Client: What is the target, and where is the site?

Consultant: It is a DUF4890 domain-containing protein from Spirosoma, possibly just one domain of it. The site is mostly helical, with a short loop, and mixes acidic residues with lysines.

Client: The target sequence is: MGRHRGMQPYQAADPTTRAQRMTDQMAKQLSLDEATSKKVYDLTLARAQKVDAIQKGTDDNKAKNQALKANADEFKSKLKGILTPDQFTKFESMRGRMGRGRGNSGPDGDKDSKDQK

The starting antibody Fv, numbered sequentially along each chain, is: VH: EVQLQESGPSLVKPSQTLSLTCSVTGDSVTSGFWSWIRKFPGNKLEYMGYISRSGRTYYHPSLKSRISITRDTSKNQYYLQLNSVTTEDTATYYCASLFKGVWGAGTTVTVSS VL: DIVLTQSPATLSVTPGDSVSLSCRASQSVNNYLHWYQQKSHESPRLLIKYASTLMSGIPSRFSGSGSGTDFTLSINSVETEDFGMYFCQQDDSSPSTFGGGTKLEIK

Consultant: Every structure and binding outcome here is computed, not measured. Each design is compared with the reference, the best so far, initially the starting antibody.

Client: What about heavy-chain L98→I with light-chain Y32→V?

Consultant: L98, in CDR-H3, grazes the target's E34 and K38, while Y32, in CDR-L1, rests against its K39. The pair is predicted to bind much more weakly. No reliable pose emerges, and either change could be responsible.

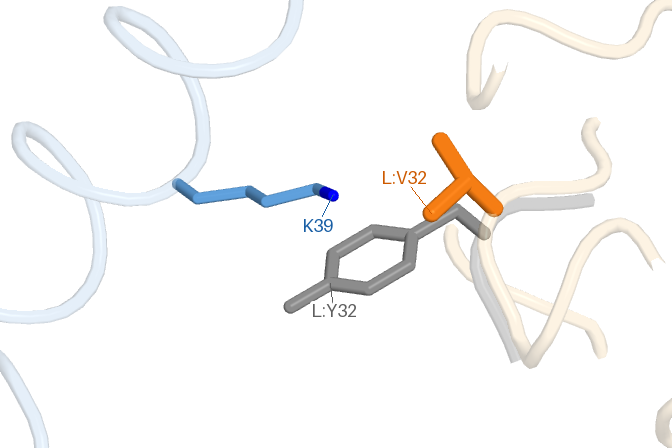
Light-chain Y32→V near target K39, overlaid on the reference pose, with the old side chain gray, the new orange and target residues blue. The close-ups each come from a single predicted structure, whose polar contacts are dashed; the text follows the consensus of the predictions, so the two can differ.

Client: And light-chain Y32→S alone?

Consultant: Replacing that ring against the target's K39 is expected to reduce affinity. The pose is uncertain, but tyrosine probably gives the lysine's long side chain a surface that serine cannot.

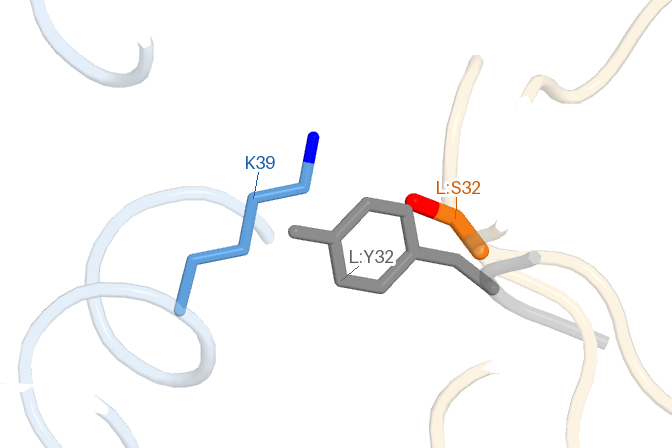
Light-chain Y32→S near target K39.

Client: How does heavy-chain F99→L fare?

Consultant: F99, in CDR-H3, lies against the target's S37, K38 and Y41. With leucine, the antibody is predicted to bind more weakly, and its placement is unclear. A shorter, branched side chain may fit this patch poorly.

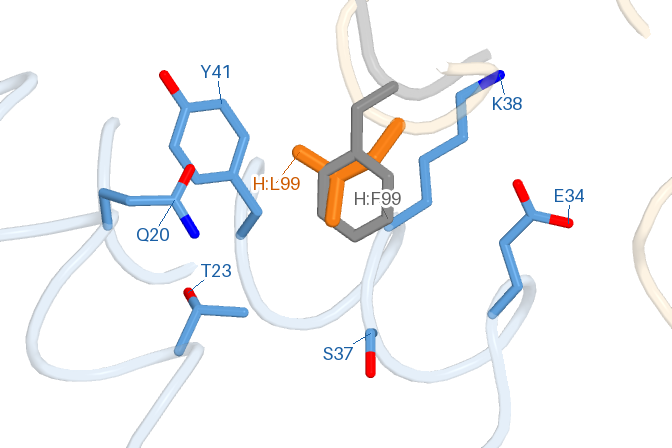
Heavy-chain F99→L near target S37, K38 and Y41.

Client: What of heavy-chain D27→I with heavy-chain Y50→R?

Consultant: D27, in CDR-H1, has no lasting contact, while Y50, in CDR-H2, leans on the target's E34. Together the changes are expected to reduce affinity sharply, leaving no dependable pose. Arginine might seem to suit a glutamate, but may fit worse than the ring; isoleucine could also disturb its own loop.

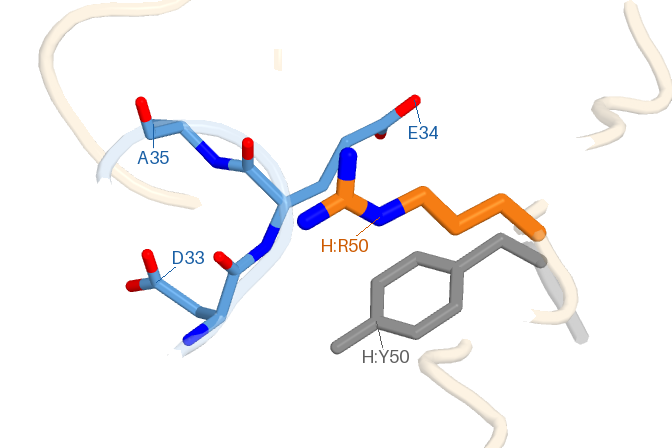
Heavy-chain Y50→R near target E34, overlaid on the reference pose.

Client: Suppose we combine heavy-chain G32→R and L98→D?

Consultant: G32, in CDR-H1, has no consistent contact, and L98 only brushes the target's E34 and K38. This design is predicted to bind far more weakly. Without a trustworthy pose I can only infer that aspartate repels E34, or that arginine crowds the space glycine leaves.

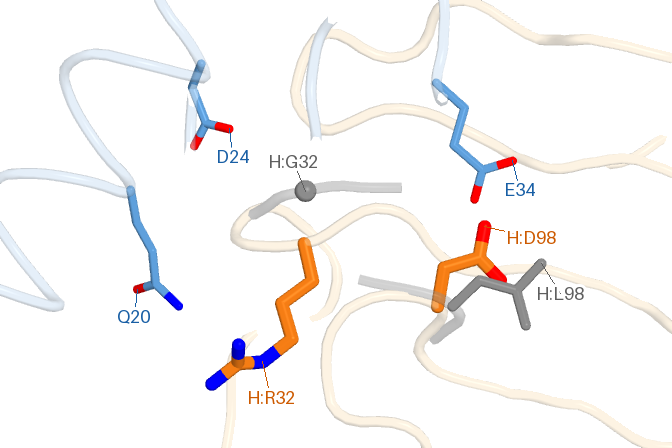
Heavy-chain G32→R and L98→D near target Q20, D24 and E34, overlaid on the reference pose.

Client: What about heavy-chain S35→R with light-chain S94→H?

Consultant: S35 hydrogen-bonds to the target's E34. S94, in CDR-L3, touches the target's D33 and hydrogen-bonds to its A35 backbone. The combination is expected to reduce affinity greatly. The pose is unresolved, though both serines may occupy spaces too tight for larger residues.

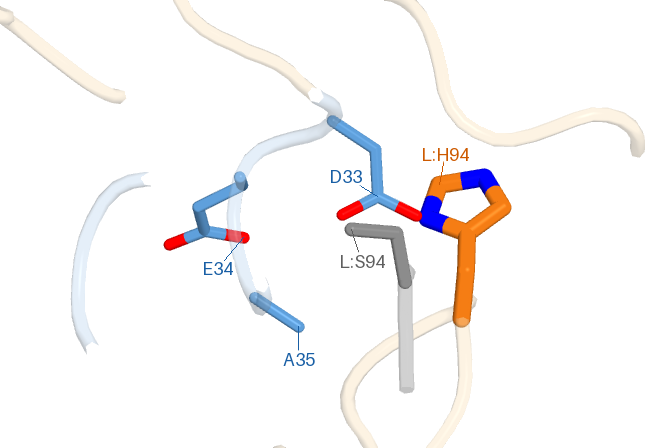
Light-chain S94→H near target D33, E34 and A35.

Client: And heavy-chain S35→T with light-chain S93→W?

Consultant: S35 has that bond to the target's E34, and S93 skims its A35. Again the antibody is predicted to bind much more weakly, with no settled pose. Threonine keeps a hydroxyl, but its extra methyl or the bulky tryptophan may not fit.

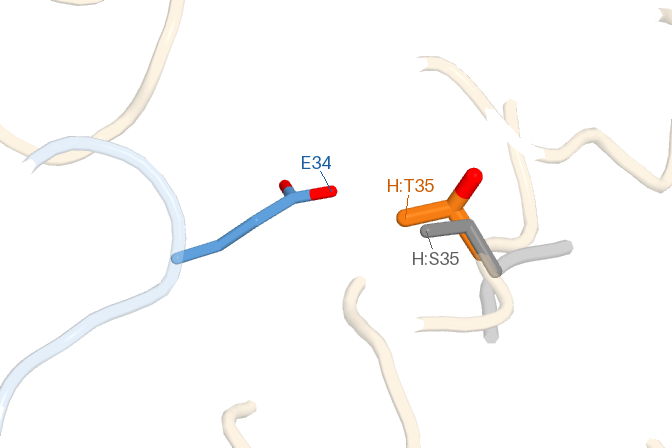
Heavy-chain S35→T near target E34.

Client: What happens with heavy-chain F99→L plus light-chain S94→Y?

Consultant: F99 covers the target's S37, K38 and Y41, and S94 meets its D33 and A35. The pair is expected to reduce affinity steeply, and the pose is uncertain. Leucine alone costs less, suggesting tyrosine adds a penalty, perhaps through crowding.

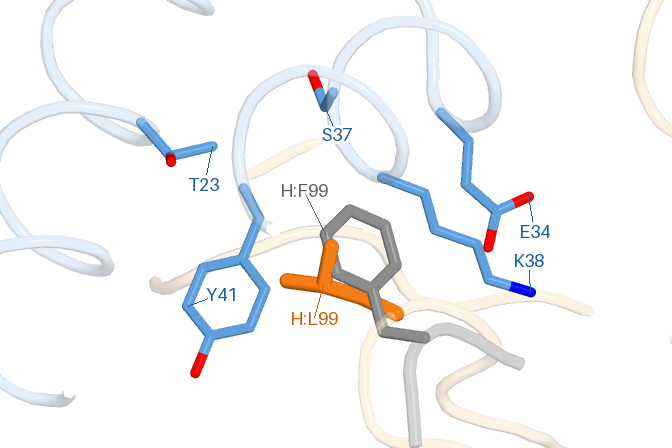
Heavy-chain F99→L near target E34, S37, K38 and Y41.

Client: How about heavy-chain R56→P with light-chain Y32→V?

Consultant: R56, in CDR-H2, hydrogen-bonds to the target's L32 backbone, and Y32 supports its K39. This version is predicted to bind far more weakly. No pose is convincing, but proline cannot donate that bond and valine lacks the ring, so both may contribute.

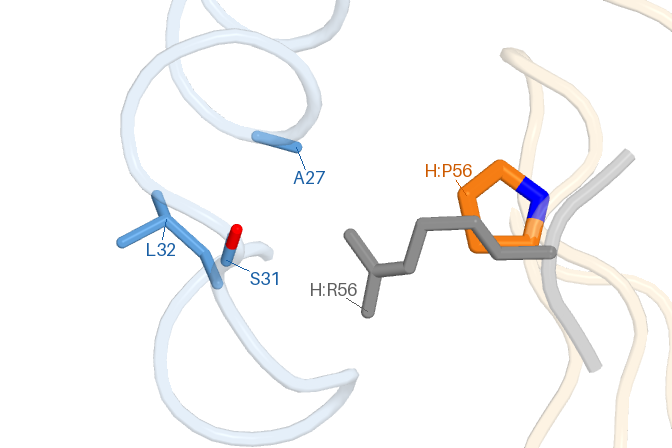
Heavy-chain R56→P near target A27, S31 and L32, overlaid on the reference pose.

Client: And heavy-chain F99→K with light-chain Y32→S?

Consultant: Both rings lie against target lysines, F99 on K38 and its neighbors, Y32 on K39. Replacing them is expected to reduce affinity heavily, more than the serine alone. The placement is unreliable, but a positive charge beside K38 is plausibly unwelcome.

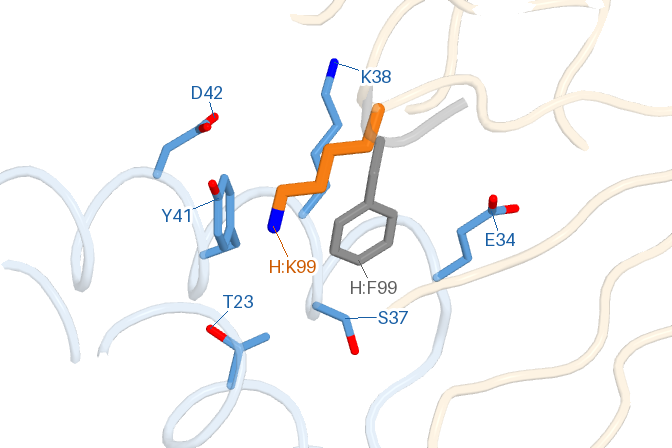
Heavy-chain F99→K near target S37, K38, Y41 and D42, overlaid on the reference pose.

Client: What about heavy-chain S35→A with light-chain D92→Y?

Consultant: S35 bonds to the target's E34, while D92, in CDR-L3, holds its K39 through a salt bridge and a backbone hydrogen bond. The design is predicted to bind more weakly. Alanine makes no lasting contact, and tyrosine keeps only the backbone bond. Heavy-chain R53 and F99 gain contacts with the target's R21 and T23 respectively, apparently too little to offset the polar losses.

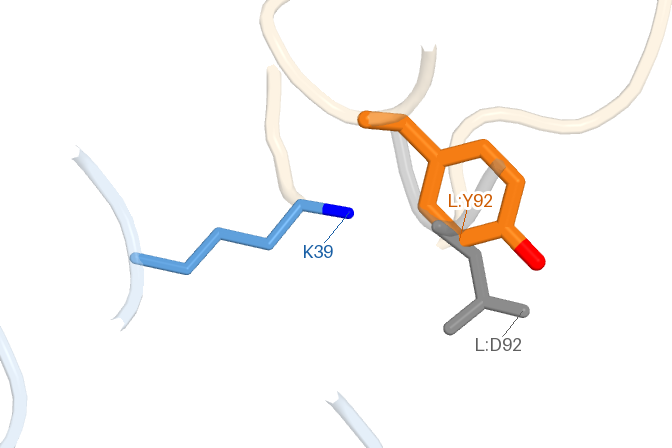
Light-chain D92→Y near target K39.

Client: How does heavy-chain R53→Q do?

Consultant: R53, in CDR-H2, lies against the target's D24 and forms a salt bridge with it. The change is expected to enhance affinity, and this design becomes the reference. Glutamine still touches D24 but hydrogen-bonds to its backbone, while heavy-chain F99 gains contact with the target's T23. The shorter, neutral side chain may let the antibody seat better.

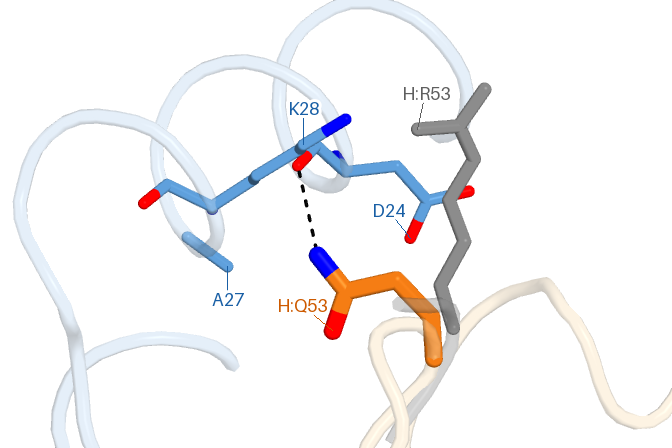
Heavy-chain R53→Q near target D24, A27 and K28.

Client: And light-chain D92→N?

Consultant: D92 has its salt bridge and backbone bond to the target's K39. With asparagine, the antibody is predicted to bind more weakly. The backbone bond survives, the bridge becomes an ordinary hydrogen bond, and heavy-chain F99 loses the target's T23. Since the shapes are so similar, the negative charge probably matters.

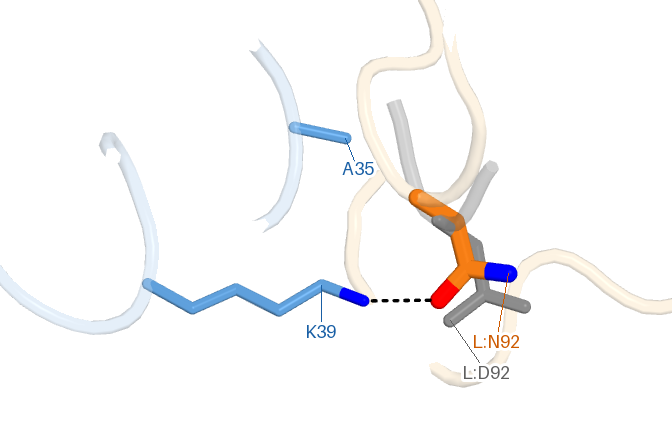
Light-chain D92→N near target A35 and K39.

Client: What of heavy-chain F99→M with light-chain S96→A?

Consultant: F99 now touches the target's T23, S37, K38 and Y41, while S96, in CDR-L3, has no regular contact. This design is predicted to bind more tightly and takes over as the reference. Methionine keeps all but T23, and alanine stays clear of the target. An unbranched, flexible chain may fit where leucine does not, though alanine could help indirectly.

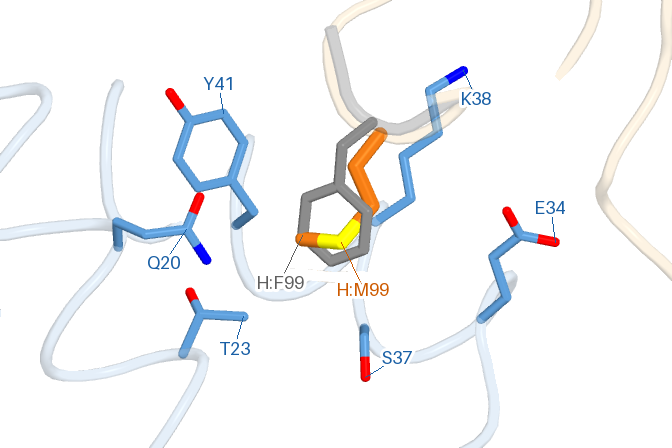
Heavy-chain F99→M near target T23, S37, K38 and Y41.

Client: What about light-chain Y50→S with light-chain D91→G?

Consultant: Y50, in CDR-L2, touches and hydrogen-bonds to the target's D42, and D91, in CDR-L3, forms a salt bridge with its K38. The pair is expected to enhance affinity, so both changes enter the reference. Serine only grazes D42, and glycine brushes the target's A35 and K39. K38 also loses its hydrogen bond to light-chain H34 but gains one to the heavy-chain M99 backbone. Extra room may let K38 settle differently, though the contacts don't fully explain the gain.

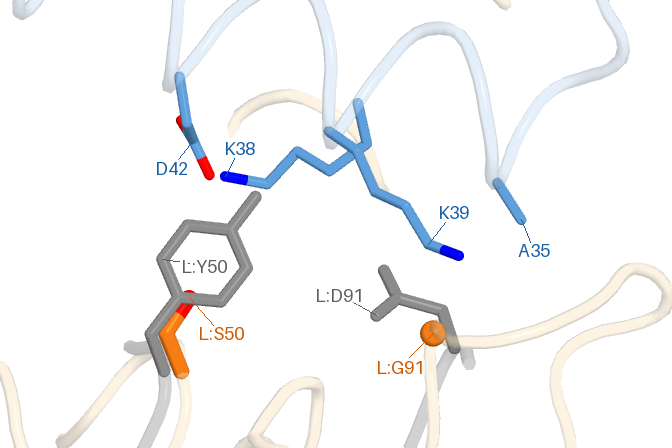
Light-chain D91→G and Y50→S near target A35, K38, K39 and D42.

Client: And heavy-chain Y50→F with light-chain D92→Y?

Consultant: This Y50 rests on the target's E34, and D92 grips its K39. The antibody is predicted to bind more weakly, in a different pose. Phenylalanine now touches the target's Q20, while tyrosine meets its P15 and Q49, bonding to Q49 through a backbone hydrogen bond. Losing the charge pair may loosen the original arrangement, though the missing hydroxyl could matter too.

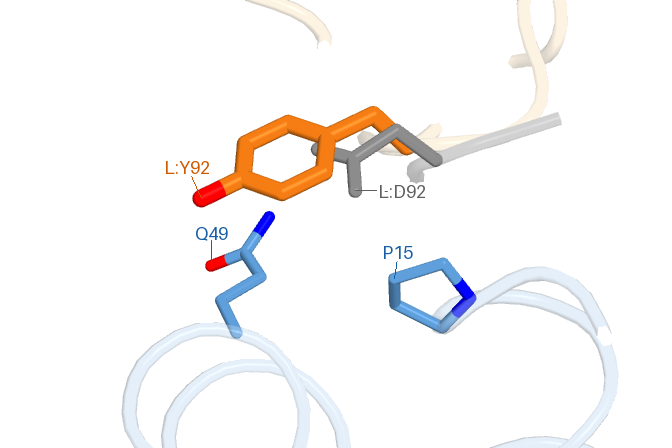
Light-chain D92→Y near target P15 and Q49, with the reference antibody overlaid on the new pose.

Client: How about heavy-chain G101→D with light-chain S50→Y?

Consultant: G101, in CDR-H3, has no stable contact, and S50 barely reaches the target's D42. Predicted affinity is essentially unchanged, so the reference stays. Tyrosine regains its packing and hydrogen bond with D42. Aspartate forms a salt bridge with the target's K38 but sits near the like-charged D42. Heavy-chain M99 loses its K38 contacts, the backbone bond passing to heavy-chain L98. Gains and losses seem to cancel.

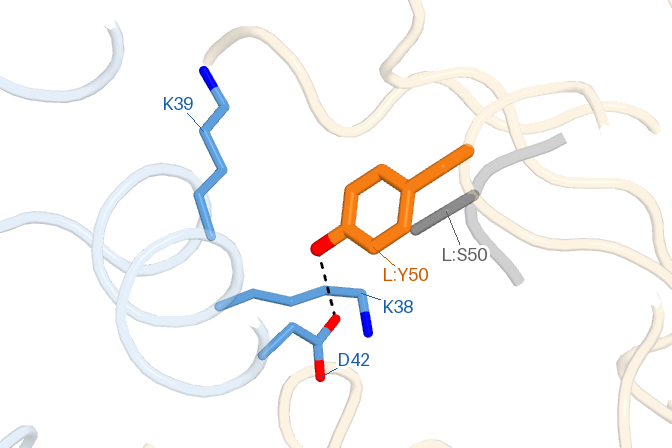
Light-chain S50→Y near target K38, K39 and D42.

Client: Which design is best overall?

Consultant: The one carrying heavy-chain R53→Q and F99→M with light-chain Y50→S, D91→G and S96→A. It is predicted to bind much more tightly than the start, with a confidently modelled interface.

Its sequence is: VH: EVQLQESGPSLVKPSQTLSLTCSVTGDSVTSGFWSWIRKFPGNKLEYMGYISQSGRTYYHPSLKSRISITRDTSKNQYYLQLNSVTTEDTATYYCASLMKGVWGAGTTVTVSS VL: DIVLTQSPATLSVTPGDSVSLSCRASQSVNNYLHWYQQKSHESPRLLIKSASTLMSGIPSRFSGSGSGTDFTLSINSVETEDFGMYFCQQGDSSPATFGGGTKLEIK

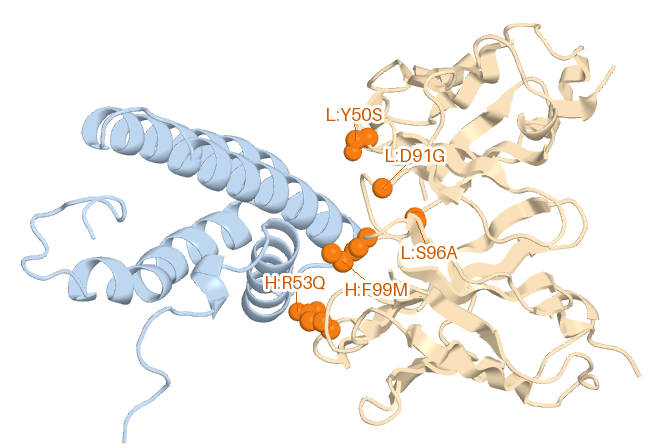
The final complex, with the target pale blue, the antibody pale orange and changed side chains as orange spheres.

Client: So what does this target want from a binder?

Consultant: The predictions favor surrounding the target's E34 with heavy-chain aromatics F33, Y47 and Y50, with hydrogen bonds from the hydroxyls of S35 and Y47. For the target's K39, they favor a ring at light-chain 32 and a negative charge at light-chain 92. The patch at the target's S37, K38 and Y41 suits methionine or phenylalanine at heavy-chain 99.

Around the target's loop, they favor keeping heavy-chain R56 and small light-chain S94, which both bond to its backbone. Neutral glutamine at heavy-chain 53 suits the target's D24, and small residues at light-chain 50 and 91 work together near its K38 and D42.

They disfavor leucine or lysine at heavy-chain 99, shrinking light-chain Y32, neutralizing light-chain D92, and enlarging heavy-chain S35 or light-chain S94, though several of these warnings rest on paired changes. Salt bridges need judging individually: the one to the target's K39 appears valuable, while those to its D24 and K38 appear dispensable.